# Substitutions in a nanobody against a DUF2935 protein

The target is a DUF2935 domain-containing protein from Bacillota, possibly one domain of a longer chain. Its site is a mostly helical surface where aromatic and aliphatic side chains lie among glutamates and glutamines.

Target sequence: MQFYYGEQMPLRILDEGEFWKHQEAEHTEVIRALVPNLEQRFVQALQEWEQELSRTQATFVQYIETAVRGGAYLQPAFYEQVLELVQFALQESEQFIMLLNQLGTESEALKHNPTAITVLNHIRRESEYFIGIARALLYSQ

Starting nanobody: DVQLQESGGGLVQAGGSLRLSCAASGSTSSIHQMGWWRQAPGKEREFVARIMKSGTTFLADSVKGRFTISIDSAENTLALQMNRLKPEDTAVYYCFAQSDGFYWGQGTQVTVSS

Folding the sequences together gives this model.
Amino acid sequence: MQFYYGEQMPLRILDEGEFWKHQEAEHTEVIRALVPNLEQRFVQALQEWEQELSRTQATFVQYIETAVRGGAYLQPAFYEQVLELVQFALQESEQFIMLLNQLGTESEALKHNPTAITVLNHIRRESEYFIGIARALLYSQ
Amino acid sequence: DVQLQESGGGLVQAGGSLRLSCAASGSTSSIHQMGWWRQAPGKEREFVARIMKSGTTFLADSVKGRFTISIDSAENTLALQMNRLKPEDTAVYYCFAQSDGFYWGQGTQVTVSS
Repeated sequence: MQFYYGEQMPLRILDEGEFWKHQEAEHTEVIRALVPNLEQRFVQALQEWEQELSRTQATFVQYIETAVRGGAYLQPAFYEQVLELVQFALQESEQFIMLLNQLGTESEALKHNPTAITVLNHIRRESEYFIGIARALLYSQ
Repeated sequence: DVQLQESGGGLVQAGGSLRLSCAASGSTSSIHQMGWWRQAPGKEREFVARIMKSGTTFLADSVKGRFTISIDSAENTLALQMNRLKPEDTAVYYCFAQSDGFYWGQGTQVTVSS
């Protein structure tokens, strides 16, 4: 069954995007907190990703405000902009997962921290959940 | 608002090179990243490359080793150097920028003949 919300579709995906980008940004901080001796190149990468993910979250917030303030009725041009944001957010999460995989295979500090490995795997699955939602929206029609 | 204008597309033989440019104008100081997506006829738009303000770059697996993305911050110009081009690189290439939202250019055609 295809995913269908009628005129509510842009608001639903915007809410999901905002929530999960916020979560992904926080996950970068969780990793750094769990692995205090993490290699500096990964600390710097996670700090840069925190900023990027937070900016994407803020963009979702801005689009939500536009949709609500504009009388709640979405124009086709705005819907196209929402789909473009979701396309970007999807590939961003895919690239974030690539960083998480790189951490799990290349960080000696993380590999010797069983709790951090368990949390890393959980974090990856949450990014995969958002990717699934985004793919369902983008490719359901 | 940010406005983007692509240039440098054209027809090239397989194995050849092209350099795409994207000039940004408007509120460019708020841009956090820029990049390239492409769309072949009958296919979905796909990610090619992006560069963050820090200089960190990301490239799609299909173009790693062949394409290089760079930005000239003095001229607010994004570039994509495309080497060892293949027919499957044939597409309309779109510049994008992220600031307070996402902005896209009109696209430039790249055609790679065999």

Numbering runs sequentially along each chain and follows no antibody scheme. All structures and binding outcomes here are computed, and none is measured. Each candidate is compared with its parent, the best design so far.

## F96Y

Binder F96, in CDR3, rests against target F88. Is F96Y affinity-enhancing, affinity-reducing or affinity-neutral?

Prediction: Affinity-reducing.

Tyrosine still meets target F88, so the contacts do not explain the cost of the added hydroxyl.

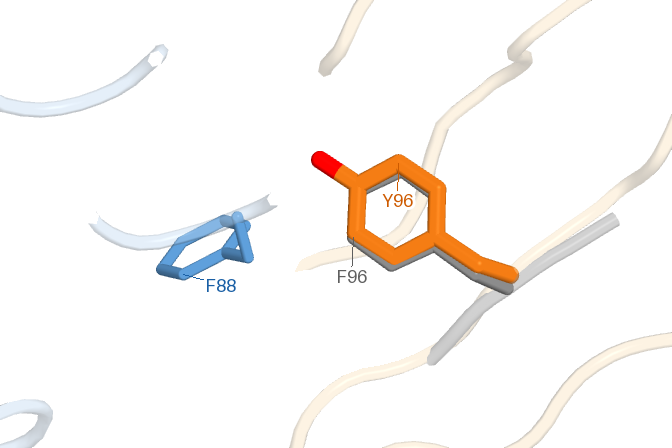
F96Y beside target F88, with the old side chain gray, the new one orange and the target blue. Here and below, any dashes link polar atoms that lie close in one sampled model; the text counts only contacts that most of the models share.

## M52F/F58L

In CDR2, binder M52 lies against target E48 and E52, and binder F58 against target W49 and Q95. Is M52F/F58L a stronger binder than the parent, or a weaker one?

Prediction: A much weaker one.

The pose shifts. Binder F52 meets target E48 and W49, while binder L58 only grazes its neighbours. Losing the ring at 58 may loosen the fit, but this pair cannot separate the two effects.

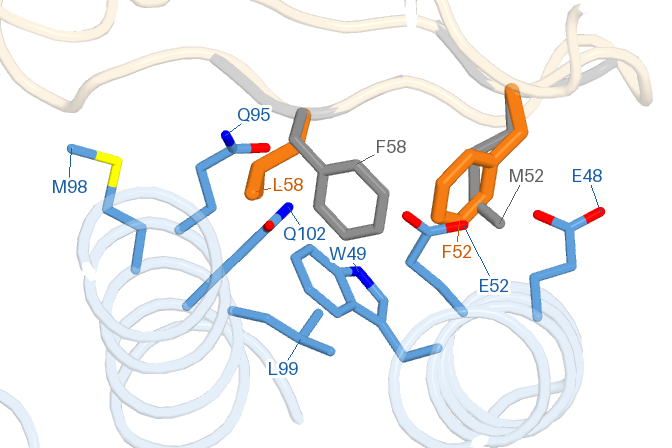
M52F/F58L near target E48, W49, E52 and Q95, with the old binder laid onto the new pose.

## H32K

Binder H32, in CDR1, leans on target R55 and hydrogen-bonds to it. Would ordering H32K give us a better binder?

Prediction: No, a far worse one.

No reliable pose emerges. One plausible cause is repulsion between the positively charged lysine and the target arginine.

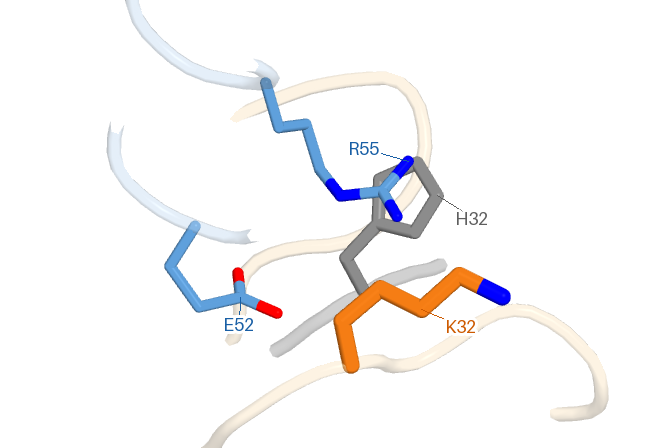
H32K with target E52 and R55.

## F102L

Binder F102, in CDR3, contacts target T59, L85 and F88. Is F102L worth making?

Prediction: Probably, yes. A gain in binding is expected.

Leucine keeps target L85 and F88 but gives up T59, which suggests that the smaller side chain fits this hydrophobic patch more comfortably. F102L is carried forward.

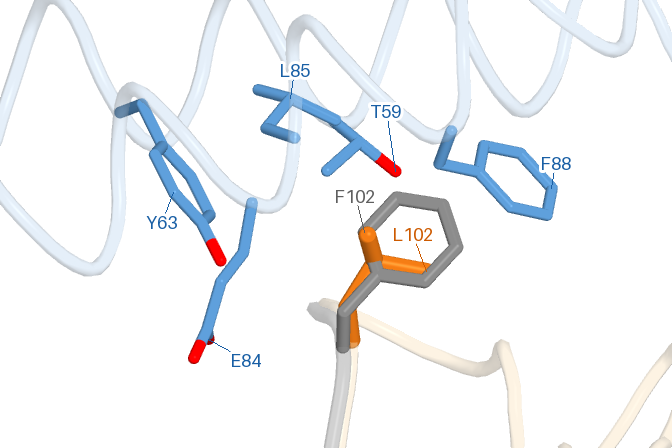
F102L among target T59, Y63, E84, L85 and F88.

## F58V

The ring of binder F58 sits against target W49 and Q95. Does F58V weaken binding?

Prediction: Yes, it does.

Valine loses target W49 and only brushes Q95. It is hydrophobic, but probably too short to replace the ring.

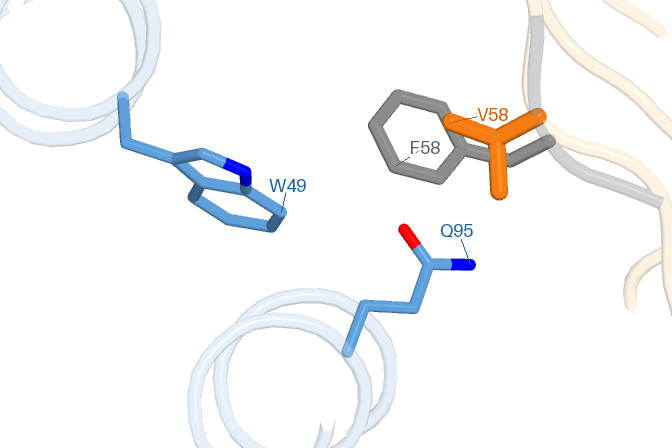
F58V with target W49 and Q95.

## F58N

A polar amide now replaces binder F58, next to target W49 and Q95. Should we class F58N as enhancing affinity, reducing it or leaving it alone?

Prediction: Reducing it.

Like valine, asparagine retains only a glancing contact with target Q95. Two different chemistries fare alike, pointing to the missing ring as the likely cause.

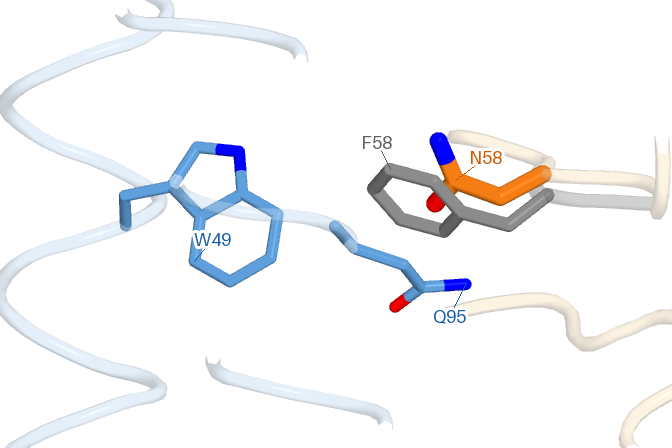
F58N with target W49 and Q95.

## R50Y/D100N

Binder R50, in CDR2, forms a salt bridge with target E52 and a hydrogen bond with target Q95. Binder D100, in CDR3, just reaches target Q62. Which describes R50Y/D100N, stronger than the parent or weaker?

Prediction: Far weaker.

The model cannot place this candidate with confidence. A bulky ring may suit the polar surroundings of binder position 50 poorly, though neither substitution is tested alone.

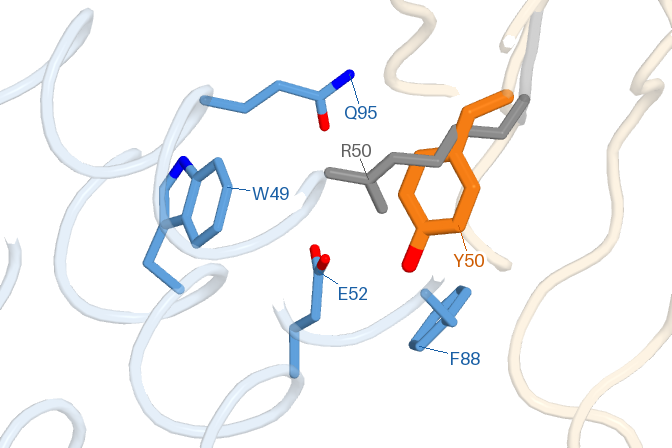
R50Y near target W49, E52, F88 and Q95, with the candidate laid onto the parent's pose.

## F96A/S99P

In CDR3, binder F96 touches target F88, while binder S99 has no lasting target contact. Would F96A/S99P improve on the binder we have?

Prediction: No, it would bind much less well.

Neither new residue holds a target contact. Binder Q33 moves from target F88 to E52, and binder W104 loses its hydrogen bond to target E84. Alanine may leave a cavity, proline may distort the loop, or both.

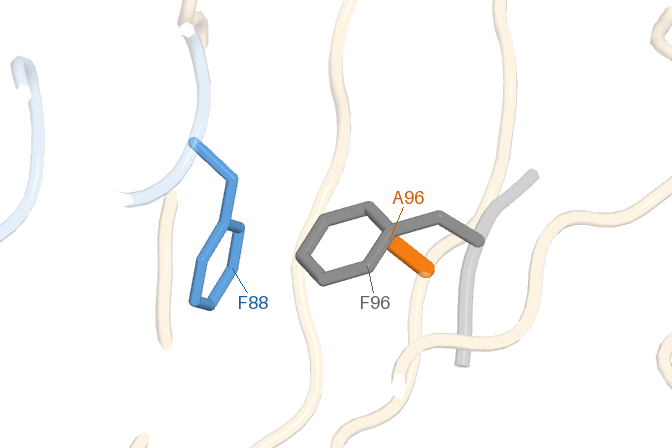
F96A beside target F88.

## M52F

Binder M52, against target E48 and E52, now changes alone. Is M52F worth a try?

Prediction: Probably, yes. Binding is expected to improve.

Phenylalanine keeps both glutamates and adds target W49, while binder R50 gains a hydrogen bond to target Q91. The ring may cover this surface better. In hindsight, the earlier M52F/F58L loss probably arises from F58L or from the combination. M52F joins F102L in the parent.

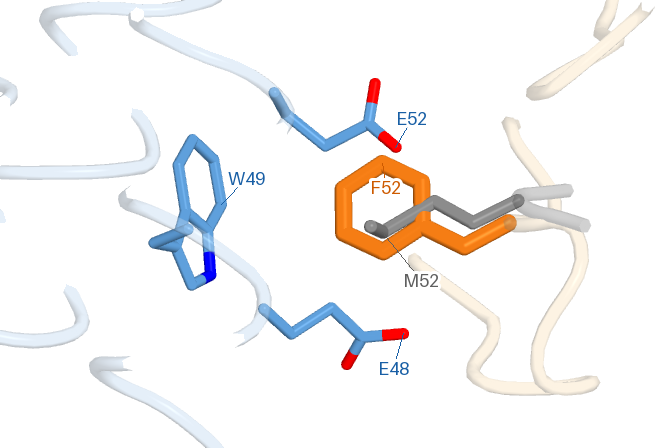
M52F with target E48, W49 and E52.

## F52I

Binder F52 spans target E48, W49 and E52. Does F52I cost us binding?

Prediction: No, binding looks about the same.

Isoleucine loses target W49, and binder R50 trades its hydrogen bond to target Q91 for a salt bridge with target E52. A ring thus seems dispensable here, and hydrophobic bulk less flexible than methionine may be what helps. The parent keeps F52.

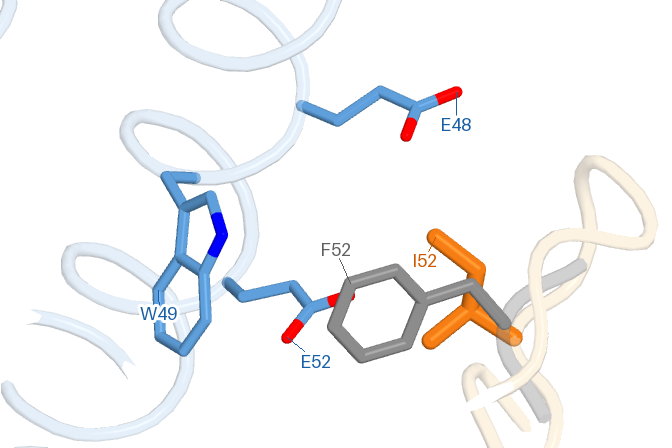
F52I with target E48, W49 and E52.

## L102I

Binder L102 nestles against target L85 and F88. Where does L102I belong: affinity-enhancing, affinity-reducing or affinity-neutral?

Prediction: Strongly affinity-reducing.

Isoleucine touches the same two residues. Elsewhere some contacts form, but hydrogen bonds from binder R45 and R50 to target Q87 and Q91 disappear. Branching closer to the backbone may alter how the nanobody seats.

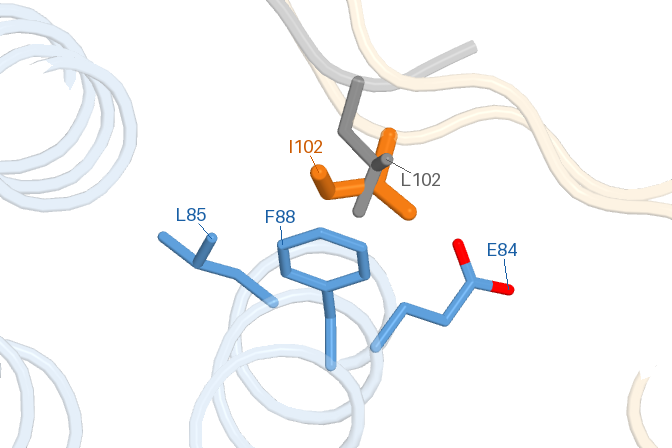
L102I with target E84, L85 and F88.

## L102F

Binder L102, on target L85 and F88, reverts to its starting residue. Does L102F make a stronger binder or a weaker one?

Prediction: A far weaker one.

The ring regains target T59, yet the same two hydrogen bonds vanish as with isoleucine. Shape appears to matter more here than an extra contact.

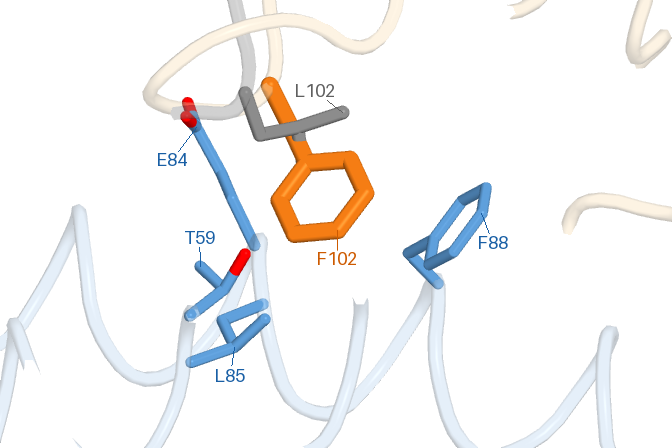
L102F with target T59, E84, L85 and F88.

## R50N/F96L

Binder R50 hydrogen-bonds to target Q91 and Q95, and binder F96 rests on target F88. Would ordering R50N/F96L get us a better binder?

Prediction: No, a roughly equivalent one.

Asparagine keeps the bond to target Q95, and leucine still meets target F88. Neither the charge nor the ring seems essential, although opposing effects could cancel. The parent stays.

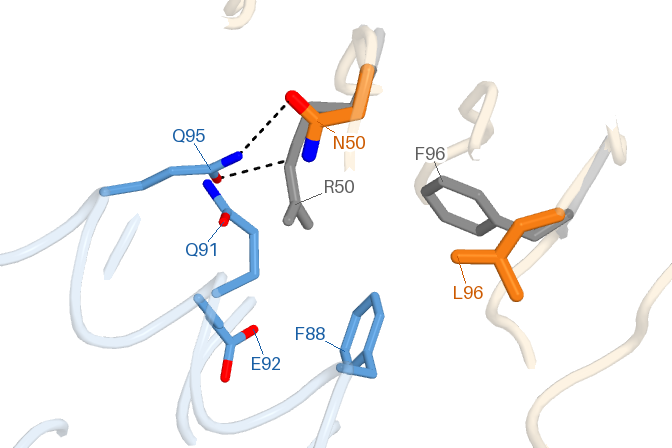
R50N/F96L with target F88, Q91, E92 and Q95.

## F52W/F96Y

Binder F52 covers target E48, W49 and E52, while binder F96 contacts target F88. Is F52W/F96Y worth pursuing?

Prediction: Probably, yes. Modelled binding rises.

Both positions keep their partners. Binder W104 gains packing against target E84, and binder H32 loses its hydrogen bond to target R55. Since F96Y alone is unfavorable in the starting design, tryptophan's broader ring may supply the gain, but no candidate isolates it. Both substitutions are carried forward.

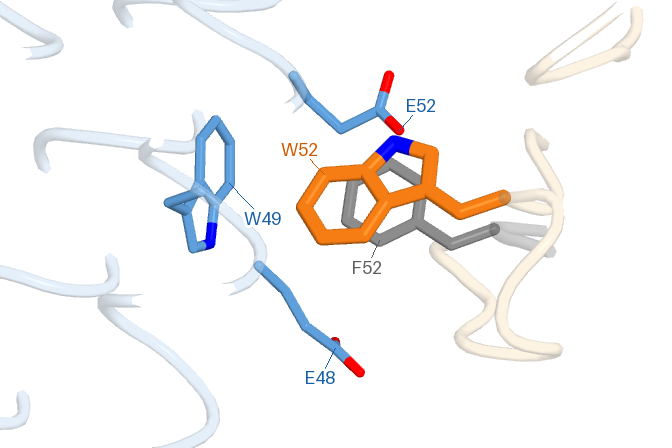
F52W with target E48, W49 and E52.

## Q33S

Binder Q33, in CDR1, hydrogen-bonds to target E52 and lies against target F88. Does Q33S weaken binding?

Prediction: Yes, sharply.

Serine keeps the hydrogen bond but loses target F88. Despite new contacts elsewhere, binder Q98 loses its bond to target T59, and binder W104 lets go of target E84. Glutamine's length probably lets it bridge two parts of the site.

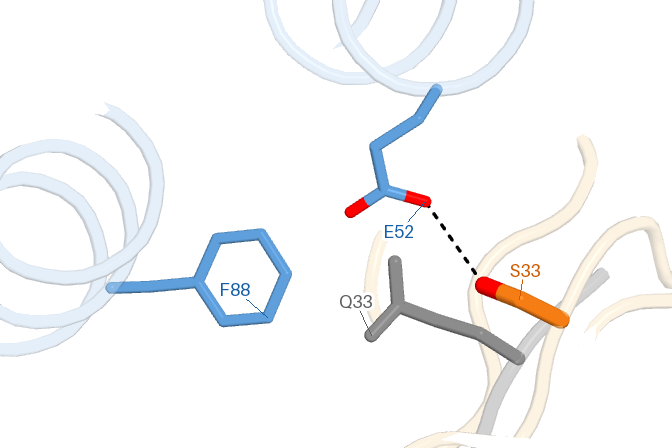
Q33S with target E52 and F88.

## What this target wants

The best design carries M52W/F96Y/F102L. It is predicted to bind far better than the start, and its interface is modelled with confidence.

Final sequence: DVQLQESGGGLVQAGGSLRLSCAASGSTSSIHQMGWWRQAPGKEREFVARIWKSGTTFLADSVKGRFTISIDSAENTLALQMNRLKPEDTAVYYCYAQSDGLYWGQGTQVTVSS

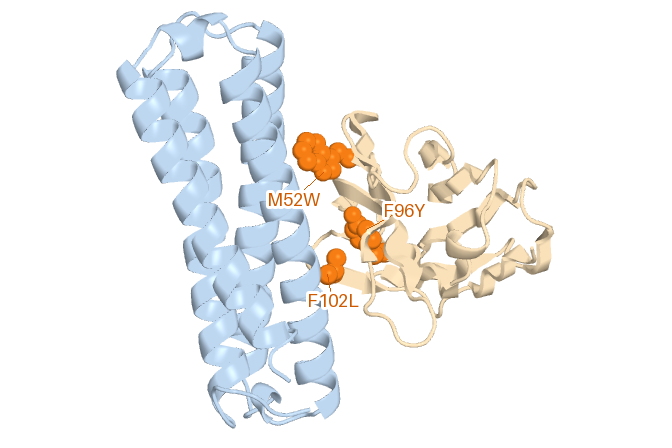
The final complex, with the target pale blue, the binder pale orange and the M52W/F96Y/F102L side chains as orange spheres.

Around target L85 and F88, the predictions favor closely fitted packing: leucine at binder 102, glutamine's reach at 33 and a sizeable hydrophobic side chain at 96, where tyrosine has no demonstrated advantage of its own.

Around target E48, W49 and E52, they favor hydrophobic bulk at binder 52, whether phenylalanine, isoleucine or, together with binder Y96, tryptophan. Nearby, they favor phenylalanine at binder 58 and a side chain at 50 that can hydrogen-bond to target Q95. Binder framework residues W37, F47 and W104 also line the interface, but are untested.

The predictions argue against lysine at binder 32, serine at 33, smaller residues at 58, and isoleucine or phenylalanine at 102, as well as the pairs R50Y/D100N and F96A/S99P.